Editing a minibinder against acyl carrier protein phosphodiesterase

The target was acyl carrier protein phosphodiesterase from Pseudomonadota.

Target sequence: MPNSRTLFGNFVGDFYKGRIESLAVASHIQNGVRLHRLIDSTTDRRENFLNPLLAEELGRFKGIVSDIVIDHFIAKDFNRLFGQELAQVETDILNNIVQYQSIFPQGFSSLFNWLAQNRALSHYADFDFLVERVFTGMAQRITRGEILRSAGNVLKKHYIELEILAIQEFSYTKQESLRKYLTEFNN

Starting binder: MRRGYDEYSDEDKEVINQFMIYLYQVLIEKTLLKMARASGETPEEYFRKVEEEDREILEDLRGRRRRRR

Predicted structure:
């Protein structure tokens, strides 16, 4: 099921609502959305391994900051975790998605343009990109988001511990989503 | 499941490895949508504004280069 034909639907899954069989898209896109929703069901936990540490420093923003921190360490450690170079994987993802430009779901185009223009998938590994473009950008847009200006310092202060926790959280999510996929595959 | 990774067939291992890339895609997409949601904006509004800000920064830098030349 995971292949070049399901990649687009898997990436944009949250842009489609309702029953998968009712979506007005080709069946291989529907299969991508199905895979997205399977994975998504394992990623929304009430509390992940990073939340206790981040809650003390960042309060309400612990959730979005933990997601960004996880993405940072996955990107930084990508070759070790995936056996592939992130820059090449990013190129392959973007080249696949652009082929579907004429049928992008409503609201996706600006997100895609930002990803492609900034090579954001690979630049999430860059600590300065994270601080200057992600945390600062959010702080500028969110009313009472000033605490997000300190998120980079929190990450720096606890960098090694957060890396351990992020990789543990990724391993947990991987194990759970894969178990669900293989169970459904064997039905 | 009781089965470890090394116990899967080569075809199943290839599927599992490709699945890992799709897990990565979901994690990134969810983060980007949460960034927009935290700002009270749709993804279109959030990333359109970010793109416009990037363009303005580049234009300012080009203007400074003209004055320095």
């Amino acid at each position: 099921m995971p292949n070049s034909r399901t990649l687009f639907g898997n990436f944009v899954g949250d842009f489609y609502k309702g029953r998968i069989e009712s979506l007005a898209v080709a069946s291989h896109i529907q299969n991508g959305v199905r895979l997205h929703r399977l994975i998504d069901s394992t990623t929304d936990r009430r509390e992940n391994f990073l939340n206790p540490l981040l809650a003390e420093e960042l309060g309400r923003f612990k959730g979005i900051v933990s997601d960004i921190v996880i993405d940072h360490f996955i990107a930084k450690d990508f070759n070790r975790l995936f056996g592939q170079e992130l820059a090449q994987v990013e190129t392959d993802i973007l080249n696949n998605i652009v082929q579907y430009q004429s049928i992008f779901p409503q609201g996706f185009s600006s997100l895609f343009n930002w990803l492609a223009q900034n090579r954001a998938l690979s630049h999430y590994a860059d600590f300065d990109f994270l601080v200057e473009r992600v945390f600062t950008g959010m702080a500028q847009r969110i009313t009472r988001g000033e605490i997000l200006r300190s998120a980079g310092n929190v990450l720096k202060k606890h960098y090694i511990e957060l890396e351990i926790l992020a990789i543990q959280e990724f391993s947990y999510t991987k194990q759970e989503s894969l178990r669900k996929y293989l169970t459904e595959f064997n039905n | 499941m009781r089965r470890g990774y090394d116990e899967y067939s080569d075809e199943d291992k290839e599927v599992i490895n490709q699945f890992m890339i799709y897990l990565y895609q979901v994690l990134i997409e969810k983060t980007l949508l949460k960034m927009a949601r935290a700002s009270g904006e749709t993804p279109e509004e959030y990333f359109r504004k970010v793109e416009e800000e990037d363009r303005e920064i580049l234009e300012d830098l080009r203007g400074r280069r003209r004055r320095r030349r």

All structures and binding outcomes described here were computed by a predictive model, not measured.

The first variant, p.Phe47Met in the binder's second helix, was far less likely to bind than the starting design, by the model. Phe47 had rested against the target's Ser110, Leu111 and Trp114, whereas with methionine the binder could not be placed reliably. A flexible chain was probably a poor substitute for a broad, rigid ring on this patch. The starting design remained the reference.

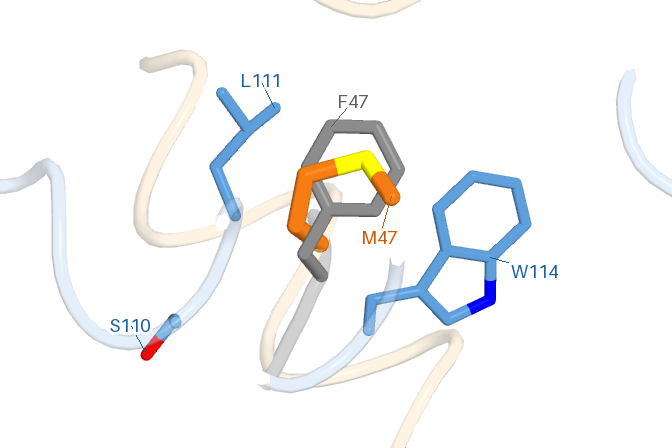
The edit p.Phe47Met beside target Ser110, Leu111 and Trp114, with the old side chain gray, the new one orange and target residues blue. Here and below, any dashes link polar atoms that lie close in one sampled model; the text follows the consensus of the predictions, so the two can differ.

With p.Ile28Phe in the first helix, the model judged binding more likely. Isoleucine had touched only Asp71 and Leu121 of the target. Phenylalanine kept both and reached Leu115, Ala120 and Tyr124, suggesting that it filled a largely hydrophobic pocket with room to spare. This variant became the reference.

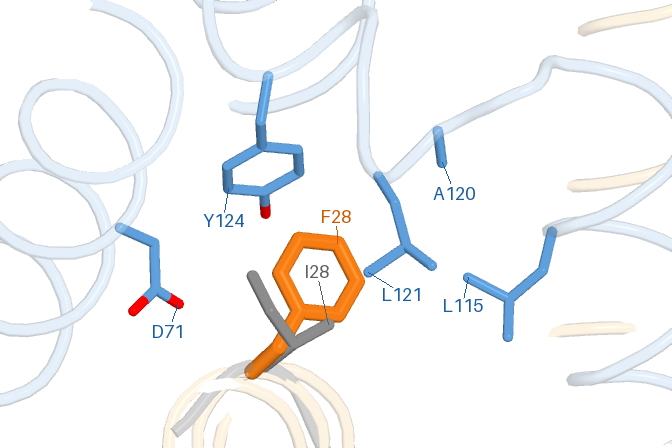
The edit p.Ile28Phe with target Asp71, Leu115, Ala120, Leu121 and Tyr124.

The edit p.Asp54Ala, in the second helix, left the predicted chance of binding about the same. Aspartate had formed a salt bridge with target Arg133 and a hydrogen bond to Trp114, while alanine only grazed Arg133. Those bonds seemed dispensable, perhaps offset by a new salt bridge from binder Glu41 to target Arg141. The reference kept Asp54.

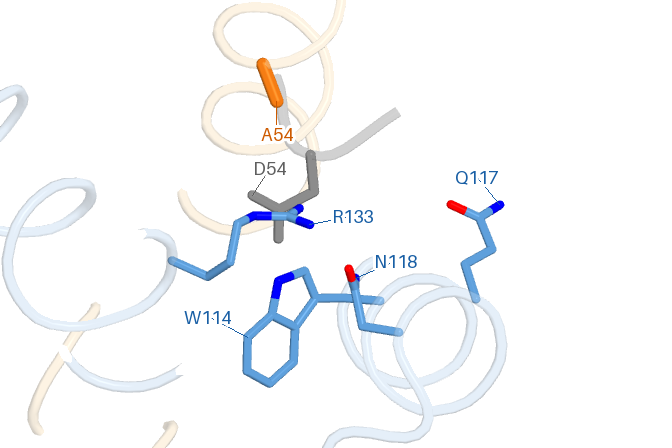
The edit p.Asp54Ala near target Trp114 and Arg133.

Combining p.Leu23Phe in the first helix with p.Arg48Ser and p.Arg55Ser in the second made no real difference to the prediction. Phe23 added the target's Ile39, Thr43 and Ser177 to leucine's contacts with Phe170, Thr173 and Lys174. The two arginines had merely brushed the target, so little contact was lost there. Wider packing brought no net benefit in this combination, and none of the edits was kept.

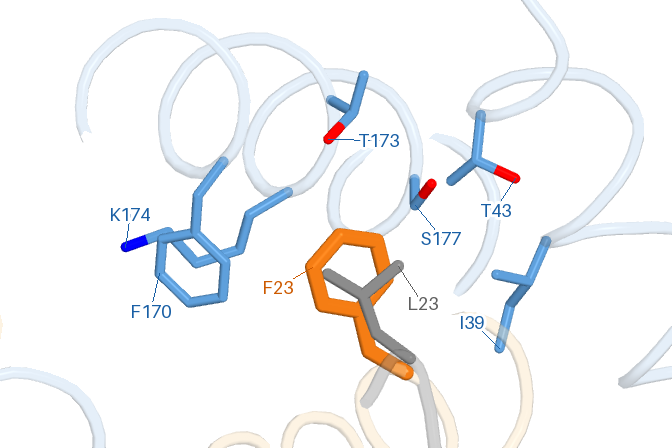
The edit p.Leu23Phe among target Ile39, Thr43, Phe170, Thr173, Lys174 and Ser177.

A variant carrying p.Phe28His, p.Phe47Gly and p.Lys49Arg was much less likely to bind, according to the model. No dependable pose emerged. Histidine brought polarity to the pocket around target Leu115 and Leu121, and glycine both removed the ring beside Trp114 and may have weakened the second helix. Either could have mattered more than the edit at the peripheral Lys49, but their effects could not be separated. The reference stood.

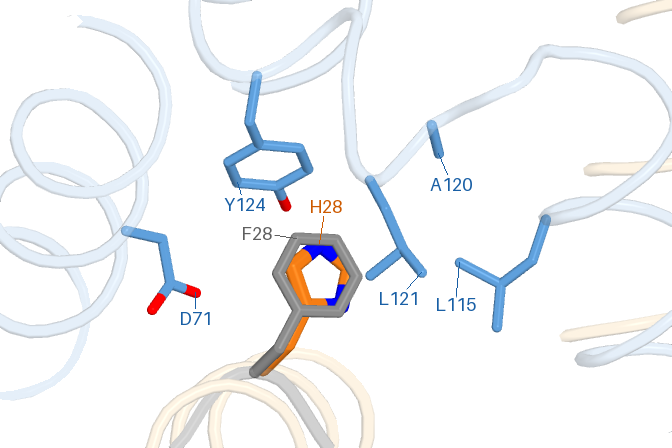
The edit p.Phe28His with target Asp71, Leu115, Ala120, Leu121 and Tyr124.

The first-helix edit p.Val26Thr lowered the modelled likelihood of binding. Threonine retained valine's contacts with target His36 and Ile39 and even added a hydrogen bond to Asn10. The two side chains have nearly the same shape, so the new bond may not have repaid the cost of stripping water from a hydroxyl. Valine stayed.

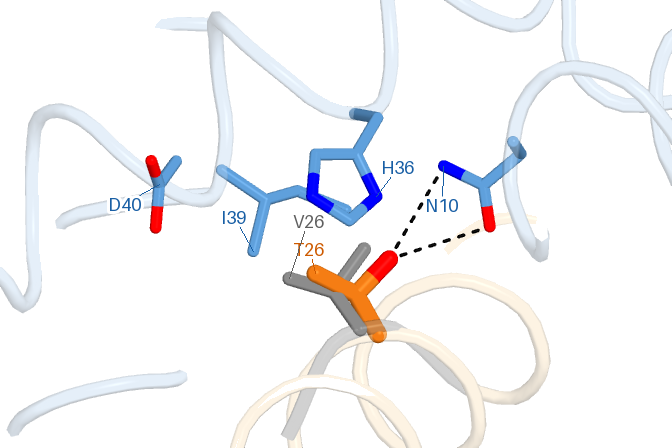
The edit p.Val26Thr near target Asn10, His36 and Ile39.

Next door, p.Gln25Phe was about as likely to bind as the reference, by the model. Glutamine had lain against target Leu7, Phe11 and Ile93, and the ring added Val89. Although this hydrophobic patch accommodated it, binder residues 20, 21 and 24 each lost a contact, possibly cancelling any gain. The edit was not adopted.

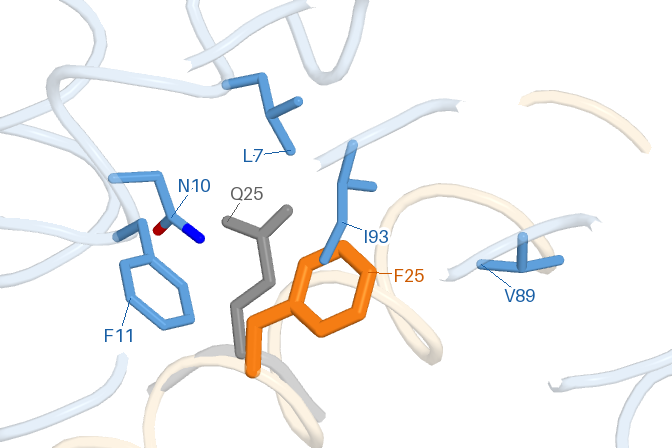
The edit p.Gln25Phe with target Leu7, Phe11, Val89 and Ile93.

Tried alone, p.Lys49Arg in the second helix left the predicted odds essentially unchanged. A glancing contact with target Arg141 became firmer, but still paired two positive side chains. The reference kept lysine, and the result suggested that the earlier loss of a dependable pose arose from positions 28, 47 or both.

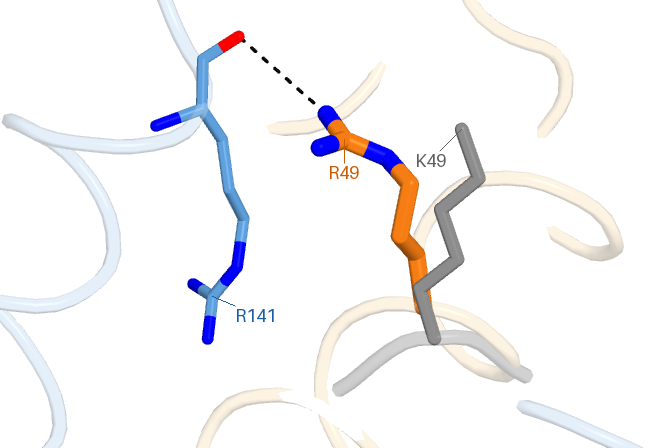
The edit p.Lys49Arg beside target Arg141.

Together, p.Phe28Thr, p.Asp54Asn and p.Arg55Gln made binding less likely in the model. Of phenylalanine's five target partners, Thr28 held only Leu121. Asn54 gave up the bonds to Arg133 and Trp114, and Gln55 lost a faint contact with Gln117. Since other substitutions at 54 and 55 had been tolerated, the underfilled pocket at 28 was the likeliest cause. All three were dropped.

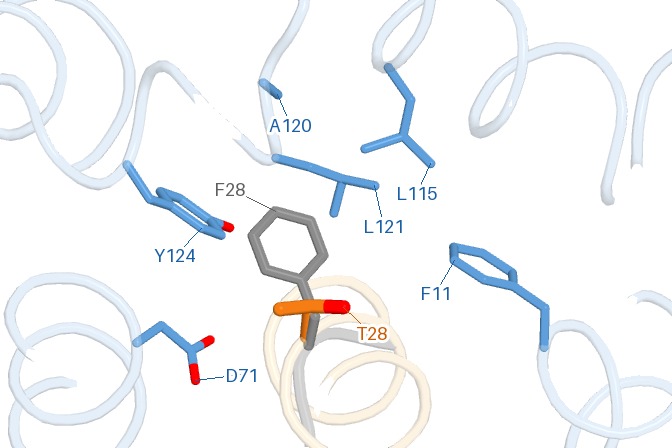
The edit p.Phe28Thr with target Asp71, Leu115, Leu121 and Tyr124.

The model also rated p.Phe19Met, p.Tyr22Ile and p.Met35Gln, combined in the first helix, as less likely to bind. Met19 lost the ring's contacts with target Pro2 and Ile39. Tyr22 had packed against Pro2, Thr6, Leu7, Asn10 and Leu35 and made several hydrogen bonds, whereas isoleucine reached just Leu35 and Ile39. Gln35 still met Ile64 and Met138 and gained a hydrogen bond to Tyr124. Losing two aromatic rings plausibly outweighed that bond, though no edit was isolated. The reference did not change.

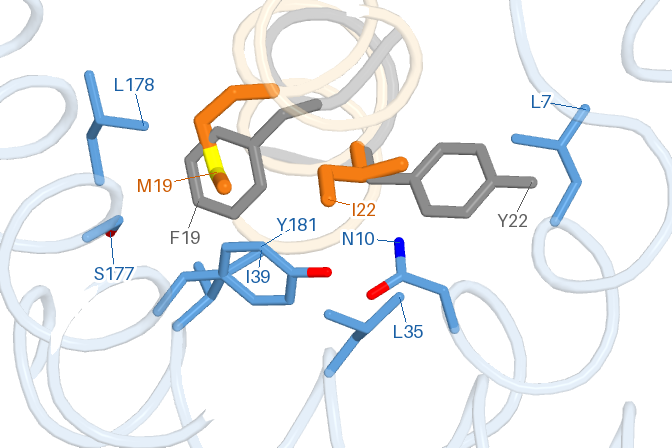
The edits p.Tyr22Ile and p.Phe19Met near target Leu7, Asn10, Leu35, Ile39, Ser177, Leu178 and Tyr181.

For p.Met20Asp, also in the first helix, the computed likelihood of binding rose. Methionine had leaned on target Phe82, Phe170 and Lys174. Aspartate let go of Phe170 but formed a salt bridge with Lys174, so complementing that positive charge appeared to be worth more than the lost packing. This variant became the reference.

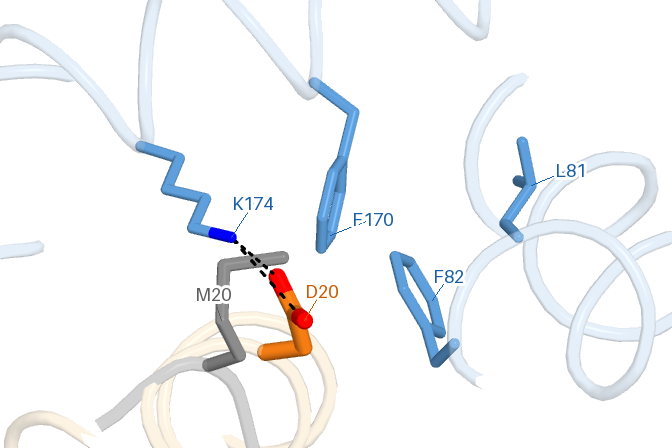
The edit p.Met20Asp with target Phe82, Phe170 and Lys174.

Introducing p.Phe19Tyr, p.Lys30Glu and p.Glu44Ile made the binder far less likely to bind, by the model. It settled in a different pose, with residue 19 moving from target Ile39, Lys174, Ser177 and Leu178 to the area around Trp114 and Met138. Lys30, in the first helix, had made salt bridges with target Asp40 and Asp44, but Glu30 had no lasting contact, nor did Ile44 in the second helix. Charge repulsion at 30 was a plausible trigger, although the other edits may have contributed. None was retained.

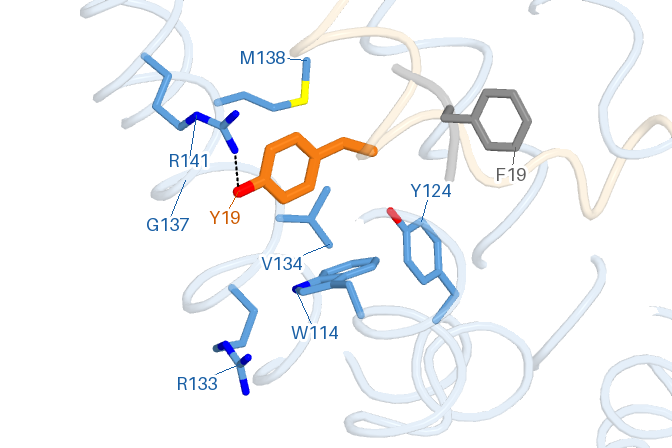
The edit p.Phe19Tyr near target Trp114, Tyr124, Val134, Met138 and Arg141, with the reference binder overlaid on the variant's pose.

The combination of p.Gln25Leu, p.Glu51Gln and p.Ile57Tyr was predicted to be more likely to bind. Leu25 surrendered hydrogen bonds to target Leu7 and Asn10 but kept the hydrophobic contacts and added Leu121. In the second helix, Glu51 had touched only Trp114, while Gln51 also met Asn113 and hydrogen-bonded to Gln117 and, through its backbone, Asn118. Ile57 had made no stable contact, but Tyr57 lay against Phe129, Glu132 and Arg133, with hydrogen bonds to Glu132 and the Asp128 backbone. The enlarged interface may explain the gain, which could not be assigned to one edit. All three entered the reference.

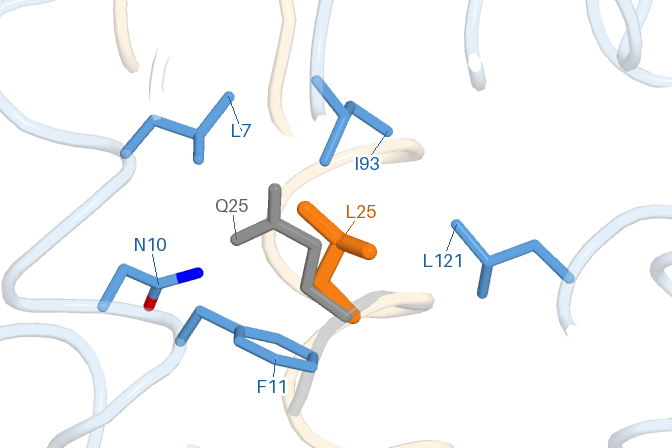
The edit p.Gln25Leu with target Leu7, Asn10, Phe11, Ile93 and Leu121.

Applied to this reference, p.Asp20Met reduced the predicted chance of binding. Methionine still touched target Phe82 and Lys174 and added Leu178, but the salt bridge disappeared. The model had now preferred aspartate in two backgrounds, supporting the importance of that charge pair. Asp20 stayed.

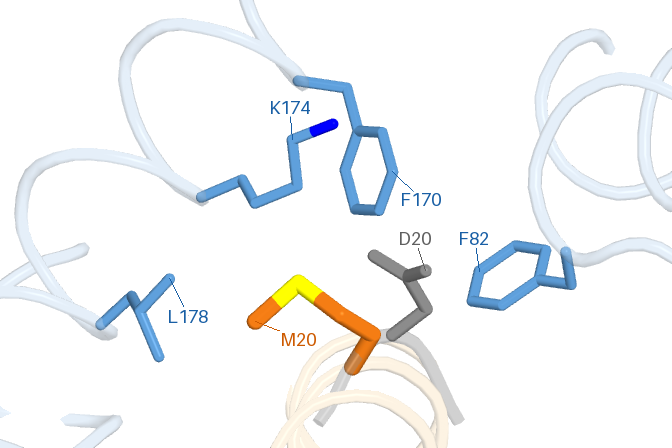
The edit p.Asp20Met with target Phe82, Lys174 and Leu178.

With p.Glu44Met in the second helix, binding was neither more nor less likely, by the model. Glutamate had hydrogen-bonded to target Ser110, while methionine only skimmed Gly107 and Ser110. Those bonds apparently contributed little, perhaps because water could replace them. The reference was unchanged.

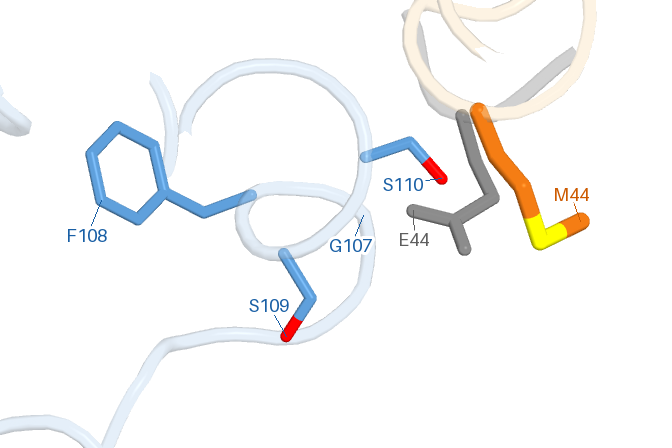
The edit p.Glu44Met near target Gly107 and Ser110.

The best design carried p.Met20Asp, p.Gln25Leu, p.Ile28Phe, p.Glu51Gln and p.Ile57Tyr. By the model, it was far more likely to bind than the starting design, and its interface was predicted with confidence.

Final binder: MRRGYDEYSDEDKEVINQFDIYLYLVLFEKTLLKMARASGETPEEYFRKVQEEDREYLEDLRGRRRRRR

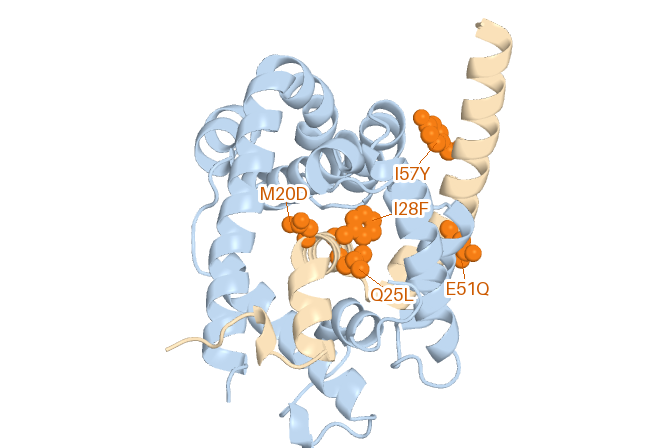
The final complex, with the target pale blue, the binder pale orange and side chains that differ from the start as orange spheres.

Against this target, the predictions favored aromatic rings at binder position 28, in the pocket around target Leu115, Leu121 and Tyr124, and at 47, against Leu111 and Trp114. They also favored an acidic residue at 20 facing target Lys174 and a nonpolar valine at 26 beside Ile39. Evidence from combined edits supported keeping the binder's Phe19 and Tyr22, preserving Lys30 opposite target Asp40, and using Leu25, Gln51 and Tyr57 together.

The predictions argued against shrinking either ring at 28 or 47, adding a hydroxyl at 26 and, less certainly, placing a negative charge at 30. Positions 44, 49 and 54 tolerated the single edits tried, and extra bulk at 23 or 25 brought no clear gain. The model seemed to reward a good fit of shape and charge at particular sites more than added contact as such.